Nanobody substitutions against the transcriptional activator RaiR from Maritalea

Target sequence: MSAVVALKKLSHLQNTPLEKFHSIDEAETCLNYWADCFEVRHMAYLATDLAEKNPKTACLVTTYPKKWVKRYLECDYVSIDPVIKLAREHTRPFYWSECASDDADIKEFFDDAKAHGLGEQGLTIPIHGAKADKAMFSVASDLGVDEWQGFCAQHMGNLILFSLQYHMATIDVRGALLNRPKLKYREVEILYWIAEGKTAWETSRILDISEKTVEHGLKQIRSKFNATNTTHAVSLAFRFGILH

Starting nanobody (both chains numbered sequentially): QVQLVESGGGLVQPGGSLRLSCAASGSIFSDYSMGWYRQAPGKQRELVAHIAVAGRTRYADSVKGRFTISRDNAKNTVYLQMNSLKPEDTAVYYCNELEYRFEGGFLTRREGRDSWGQGTQVTVSS

Predicted structure:
């Protein structure tokens, strides 16, 4: 009955995408609402640089108990979290059971999560956005292993659709998270030609501006990226999705 | 305002042992994860050992089994016991805080201070 209601609500999302969130509170309200619609125990959305082993910032919107979030931080679980590690390697959804191993730290992690109220089963959907924006979306349940696999098989398409819509809706809220430099239009033009292998002089001829103007623009770009040199700034521009 | 002072370095023969200390002042020490870092000449600073608020420890592969991090919250001190020292362990050793905060939907990791202390030199002569 509730699955039929969730399917009807999700078909509306295909026609009317989620509006952008203006605050974390809106994001949390949406997440709680859809966790209830799917009748899952928890949902969690984590936006961070999944390729970085120890990212400095992350945006986390979750229905997880506060006691688990506190425990997670106190135990430094980010350093061993097998779900994050596997999300780096996969572009497809995966069950948390796929993270199982004989490693004592990983066994303790999952036992501790269960003891703190996460539930019996989980699924994670890695999200690799078009502008190098990365996230993962997790769903937790108290269903047994066979029932959980049946639920996920039935609802996988809807869960993926929701996760992508949710990721798009968080774009403004998570923008400061990436610490993405804002470049002026001319600065992007200058950086584009430099990334194409042009010298500052060649770039000046292409853009019909002085070489001094190009050099000033490159100085501003390096400052905005906190880059050690122009090559470093180009690399960061690709990483932040400013260049494609 | 927290100050961290490293001590206990010195010259030691290969296979020897040293115990480094990091004394903290000014803040609630027990609320922070602590790490030992090292920087050899011409190399980048690297995390060697880490101890979480709840006591979980982890180590760089190069020192696992030889080094032990510990803390004494009553003395506001973190220690690094270094055994079976090798010439490759020669470096300046630093301690620093690592703080995770979750506020308003943001998880922020800070490696303590904007600046590092002077560190303590460890030299393992071959």
């Amino acid at each position: 009955m509730s699955a039929v209601v969730a399917l009807k609500k999700l078909s509306h999302l295909q026609n009317t995408p989620l509006e952008k969130f203006h605050s974390i509170d809106e994001a949390e309200t949406c997440l709680n609402y859809w966790a209830d619609c799917f009748e899952v125990r928890h949902m969690a959305y984590l936006a961070t640089d999944l390729a970085e082993k120890n990212p400095k910032t992350a945006c986390l919107v979750t229905t997880y108990p506060k006691k688990w979030v506190k425990r997670y931080l106190e135990c430094d679980y980010v350093s061993i979290d097998p779900v994050i590690k596997l999300a780096r390697e996969h572009t497809r959804p995966f069950y948390w059971s796929e993270c199982a191993s004989d490693d004592a730290d990983i066994k303790e992690f999952f036992d501790d999560a269960k003891a703190h109220g996460l539930g019996e089963q989980g699924l994670t959907i890695p999200i690799h956005g078009a502008k190098a924006d990365k996230a993962m979306f997790s769903v937790a349940s108290d269903l047994g292993v066979d029932e959980w696999q049946g639920f996920c098989a039935q609802h996988m398409g809807n869960l993926i659709l929701f996760s992508l819509q949710y990721h798009m809706a968080t774009i403004d809220v998570r923008g400061a998270l990436l610490n993405r430099p804002k470049l002026k239009y001319r600065e992007v033009e200058i950086l584009y030609w430099i990334a194409e292998g042009k010298t500052a002089w060649e770039t000046s001829r292409i853009l019909d501006i002085s070489e001094k103007t190009v050099e000033h623009g490159l100085k501003q770009i390096r400052s905005k990226f906190n880059a050690t040199n122009t090559t470093h700034a180009v690399s960061l521009a690709f990483r932040f999705g400013i260049l494609h | 305002q927290v100050q961290l002072v490293e001590s206990g370095g010195g010259l030691v023969q290969p296979g020897g042992s040293l115990r480094l200390s990091c004394a903290a002042s000014g803040s609630i020490f027990s609320d922070y994860s602590m790490g030992w870092y090292r920087q050899a000449p011409g190399k980048q600073r690297e995390l060697v050992a880490h101890i979480a608020v709840a006591g979980r420890t982890r180590y760089a592969d190069s020192v696992k089994g030889r080094f032990t991090i510990s803390r004494d919250n009553a003395k506001n001190t973190v220690y690094l016991q270094m055994n079976s020292l090798k010439p490759e362990d020669t470096a300046v050793y630093y301690c620093n805080e690592l703080e995770y905060r979750f506020e308003g939907g943001f998880l922020t990791r800070r490696e303590g201070r904007d600046s590092w202390g002077q560190g303590t030199q460890v030299t393992v002569s071959s």

All structures and binding effects described here were computed, and none was measured.

1. A52K, A54H and F106W: predicted binding deteriorated sharply versus the parent, the starting nanobody. The CDR2 alanines had sat against target C75, with A54 also touching E74, while F106 in CDR3 had rested on target L177. The candidate could not be placed reliably on the target. Larger side chains may have crowded the close CDR2 fit, but no single substitution could be blamed.

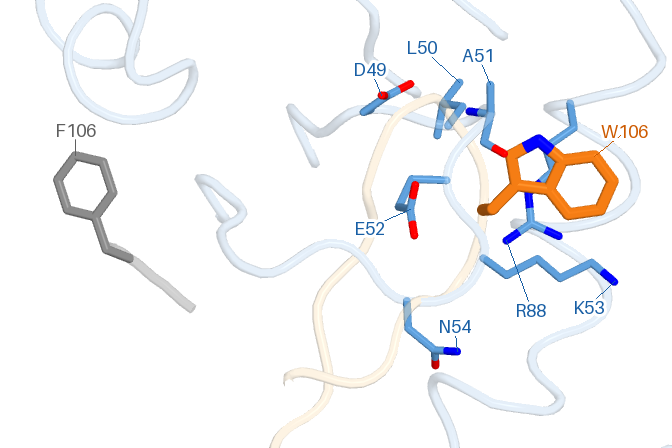
F106W overlaid on the parent's pose near target residues including E52, K53 and N54, with the old side chain gray, the new one orange and the target blue. These views use one predicted model apiece and draw its polar contacts as dashes; the description keeps to bonds found in a majority of the models.

2. With I28N, the binder appeared to bind the target about as tightly as the parent did. Neither side chain made a lasting target contact from this CDR1 position, which probably explained the tolerance. Binder F106 picked up target A176, and the parent was kept.

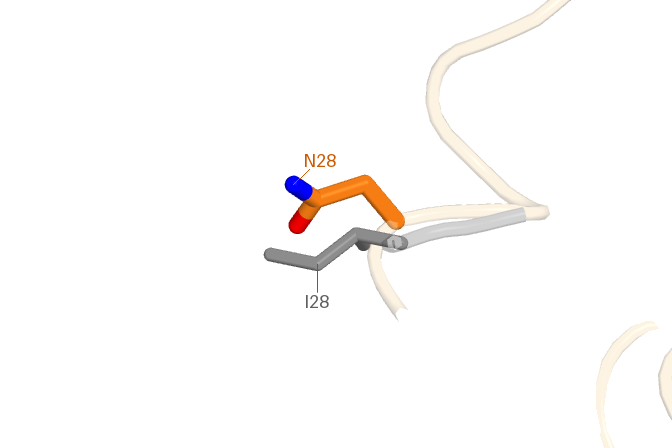
I28N, with no target residue near enough to be drawn.

3. With A52G, V53L, R56F and Y100R, predicted affinity fell steeply. In the parent, binder A52 and V53 had touched target C75 and E74, R56 had formed salt bridges with target D105 and E108, and Y100 had lain on target L73 and V78 while hydrogen bonding to D76. No dependable binding arrangement emerged. Removing a positive charge beside acids and adding one beside hydrophobic residues were both plausible causes.

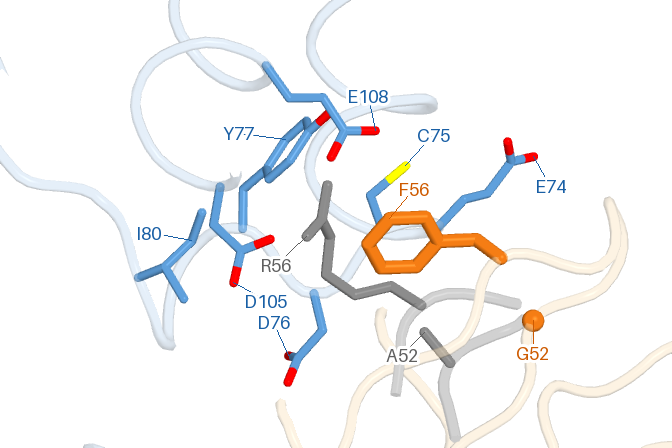
R56F and A52G near target E74, C75, D105 and E108.

4. R58P, F102D, G104S and L107D: modelled binding deteriorated versus the parent. Binder R58 had paired with target D76, F102 had covered target L60 and V69, and L107 had covered target A58 and L73, whereas G104 had only grazed target I24. The candidate's position was uncertain. Proline could not supply the salt bridge, and aspartates would be costly to bury on a nonpolar surface, though these effects were not separated.

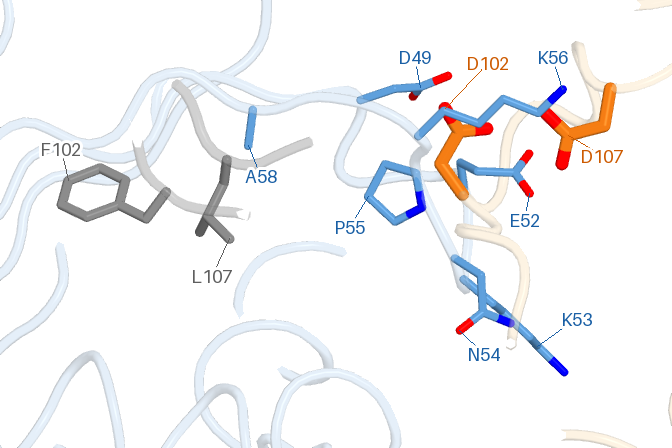
L107D and F102D overlaid on the parent's pose, with target residues including P55, K56 and A58.

5. With R56N, F102W, G104Y and G105V, the binder was predicted to bind less tightly. The pose shifted, and CDR3 gained contacts: W102 added target L73, Y104 reached target G241, and V105 added target I24 and V61. However, binder N56 offered a hydrogen bond to target E108 in place of arginine's salt bridges, and binder R58 lost its salt bridge to target D76. The extra packing apparently did not compensate.

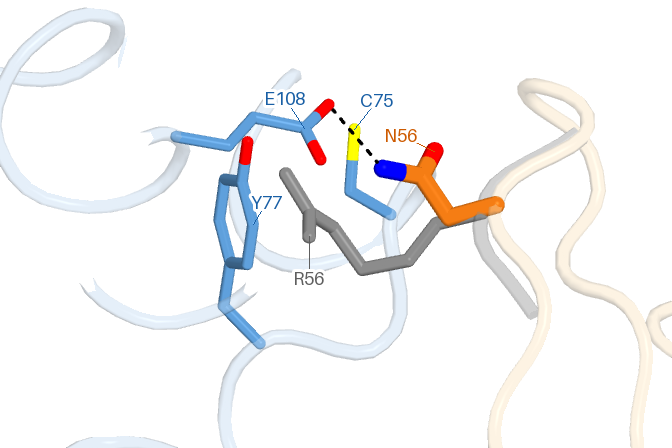
R56N beside target C75, Y77 and E108, with the parent overlaid on the new pose.

6. With Y100W, predicted affinity rose greatly. The tyrosine had touched target L73 and V78 and hydrogen bonded to D76. Tryptophan kept only V78 of these, but extended to target P55, K56 and T57. Its larger ring probably filled the space between that stretch and the V78 helix better, outweighing the lost contacts, which included binder L107 on target L73. This candidate became the parent.

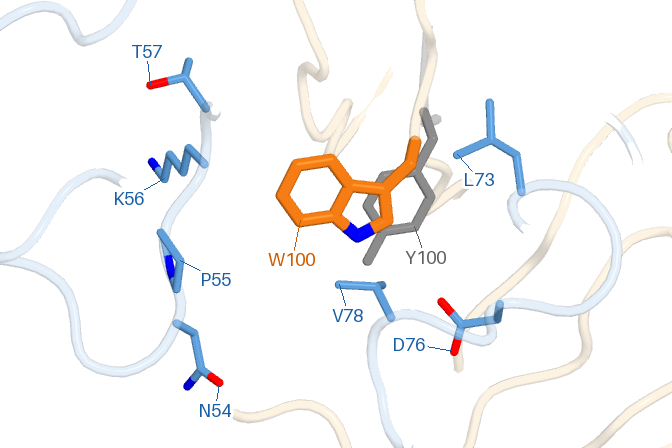
Y100W among target P55, K56, T57, L73, D76 and V78.

7. L98Y, F102Y, F106L and D114E: predicted binding improved over the parent. Positions 98 and 114 had made no stable contact, but Y98 now touched and hydrogen bonded to target D76, and E114 reached target K184. Y102 preserved the ring's contacts with target L60 and V69 and added a hydrogen bond to the L60 backbone. L106 stayed on target L177 and added R180. Binder W100 also gained target L73 and a hydrogen bond to D76. Adding polar bonds while retaining nonpolar packing may have helped, but the credit belonged to the group, and all of it was carried forward.

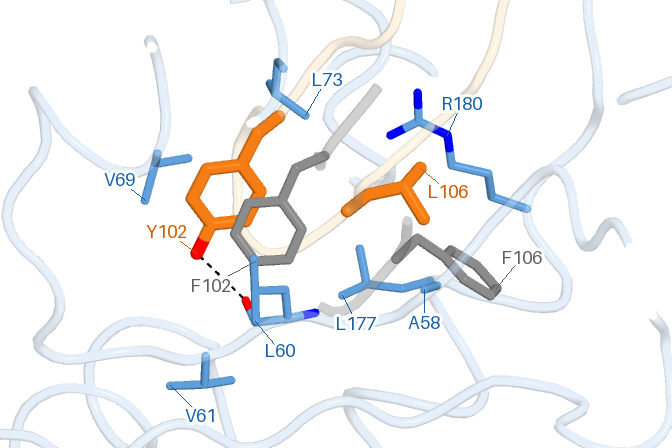
F102Y and F106L near target L60, V69, L177 and R180, with the parent overlaid on the new pose.

8. With A54R, the binder appeared to bind the target less tightly. Arginine retained alanine's backbone hydrogen bond to target E74 and its contacts with E74 and C75. It added a salt bridge to E74, but also came close to the positive target R71. Binder Y98 let go of target D76, and binder R58 lost a hydrogen bond to target S79. Repulsion or bulk may have outweighed the new charge pair, so the parent stayed.

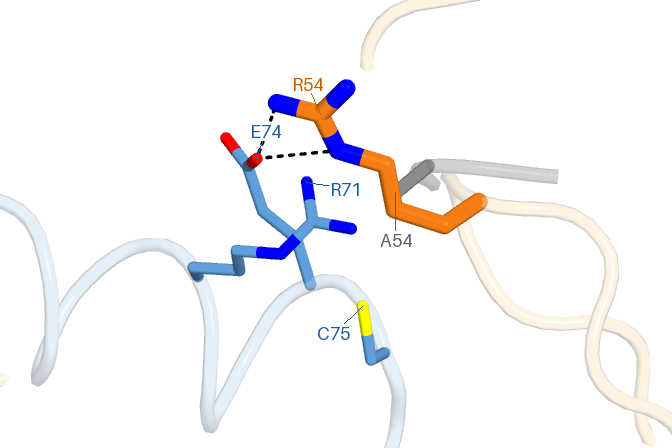
A54R beside target R71, E74 and C75.

9. With E103D, predicted affinity stayed about where it was. Neither acid engaged the target consistently from this CDR3 position, so shortening the side chain seemed to matter little. It was not adopted.

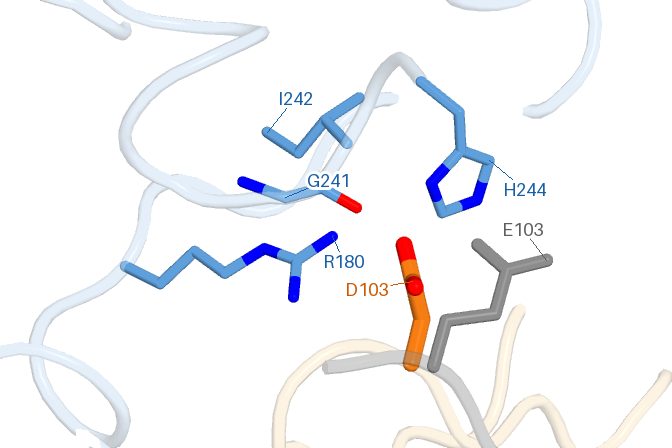
E103D with target R180, G241, I242 and H244.

10. Y32I, E103L, G104N and L106Q: modelled binding held roughly steady versus the parent. Binder positions 32 and 103 remained out of regular contact, and N104 only brushed target I24 and L177, as glycine had. Q106 still rested on target L177 and traded R180 for hydrogen bonds to target T57 and the L177 backbone. Binder Y98 lost target D76, so gains and losses may have cancelled. The parent was unchanged.

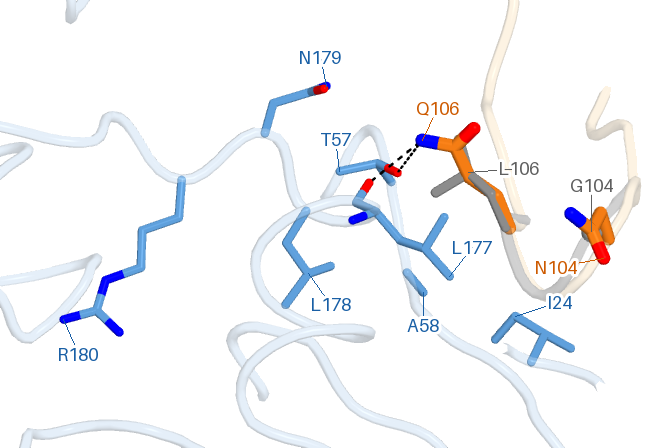
L106Q and G104N near target I24, T57, L177 and R180.

11. With T108I, the binder was predicted to bind about as tightly. Threonine and isoleucine, both branched next to the backbone, leaned on target T57 alike, suggesting that the binder's hydroxyl was dispensable. The substitution was not taken up at this step.

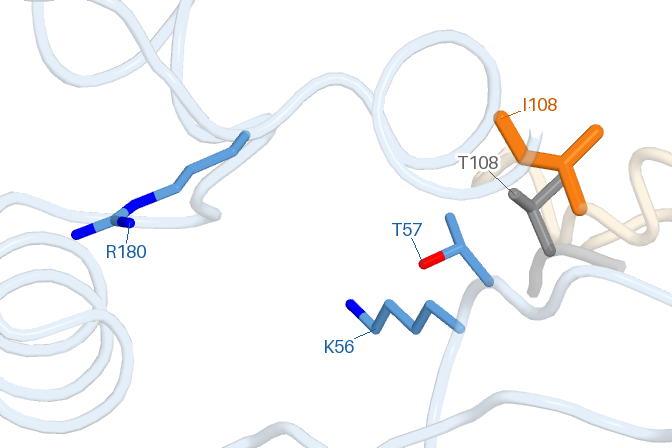
T108I beside target K56, T57 and R180.

12. With A52S, T108S and E114D, computed affinity stayed essentially level. Binder S52 kept target C75 and added a hydrogen bond to the target E74 backbone, while S108 loosened the contact with target T57. D114 kept target K184, touched Y185 and hydrogen bonded to the backbone of Y185 and R186. The added bonds brought no net benefit, and the parent remained.

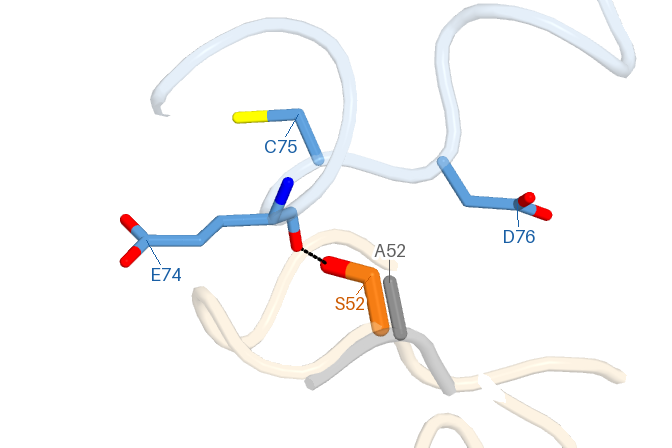
A52S with target E74, C75 and D76.

13. A52S alone: predicted binding held about steady versus the parent. Serine again retained alanine's contact with target C75 and bonded to the target E74 backbone. A small side chain apparently fitted either way, and the new bond may only have replaced one to water. Alanine was retained.

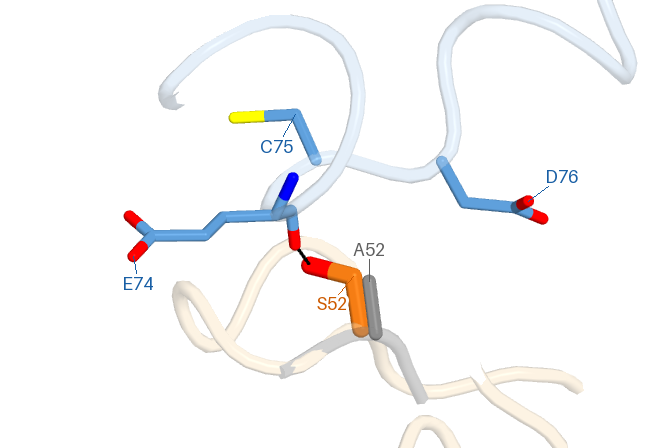
A52S next to target E74, C75 and D76.

14. With E103S, T108Y and R109W, the binder was predicted to bind far less tightly. Position 103 stayed clear of the target, and Y108 only skimmed target T57, where threonine had packed. W109 preserved arginine's backbone pairing and contact with target K56 and added a hydrogen bond to target K182. Binder Y98 lost target D76, but that had also happened in candidate 10 without a penalty. Adjacent bulky rings may have strained CDR3, although the contacts did not explain so large a drop.

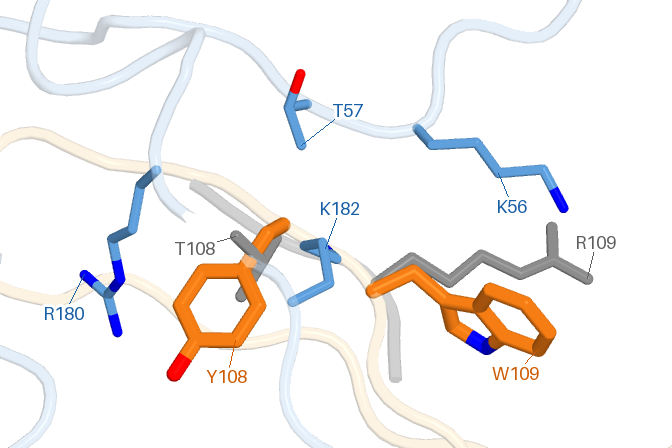
R109W and T108Y near target K56, T57, R180 and K182.

15. With I28N, E99Q and T108I, predicted affinity rose. Binder positions 28 and 99 had no persistent target contact before or after, and I108 rested on target T57 as threonine had, so the contacts left the gain unexplained. I28N and T108I had each been neutral alone, but E99Q was never tried by itself, and its effect could not be distinguished from that of the combination. All three were kept.

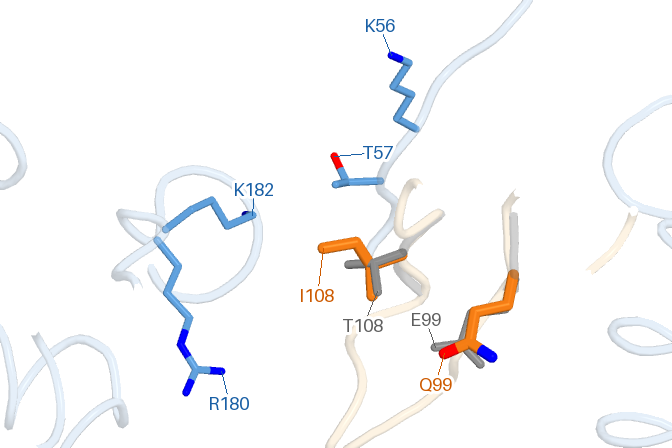
T108I and E99Q with target K56, T57, R180 and K182.

Candidate 15 was the best design overall, with a confidently modelled interface and far better predicted binding than the start. It carried I28N, L98Y, E99Q, Y100W, F102Y, F106L, T108I and D114E.

Final sequence: QVQLVESGGGLVQPGGSLRLSCAASGSNFSDYSMGWYRQAPGKQRELVAHIAVAGRTRYADSVKGRFTISRDNAKNTVYLQMNSLKPEDTAVYYCNEYQWRYEGGLLIRREGRESWGQGTQVTVSS

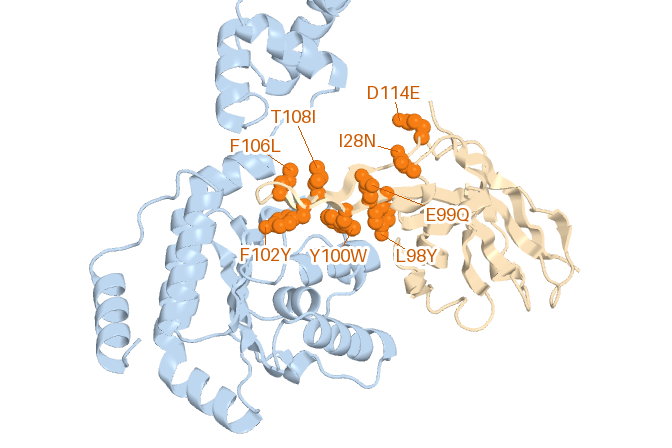
The final complex, with the target pale blue, the binder pale orange and the side chains changed from the start as orange spheres.

The predictions favored a CDR3 whose backbone at binder positions 105, 107 and 109 paired with target L60, A58 and K56, with nonpolar side chains covering the surface alongside. The clearest preference was tryptophan at binder position 100, against target K56, L73 and V78. The best design also had tyrosine at 102 over target L60 and V69, leucine at 107 over target A58 and L73, and tyrosine at 98 bonding to target D76, though that bond was not essential.

In CDR2, the predictions favored small residues at binder positions 52 and 54, close to target E74 and C75, and retention of the arginines at 56 and 58, facing target D105 and D76. Binder positions 28, 103 and 106 tolerated some variation. Arginine at 54 was disfavored on its own. The other things to avoid were seen only in combinations: charges at 100, 102 or 107, loss of the CDR2 arginines, and large aromatic residues at 108 and 109 together.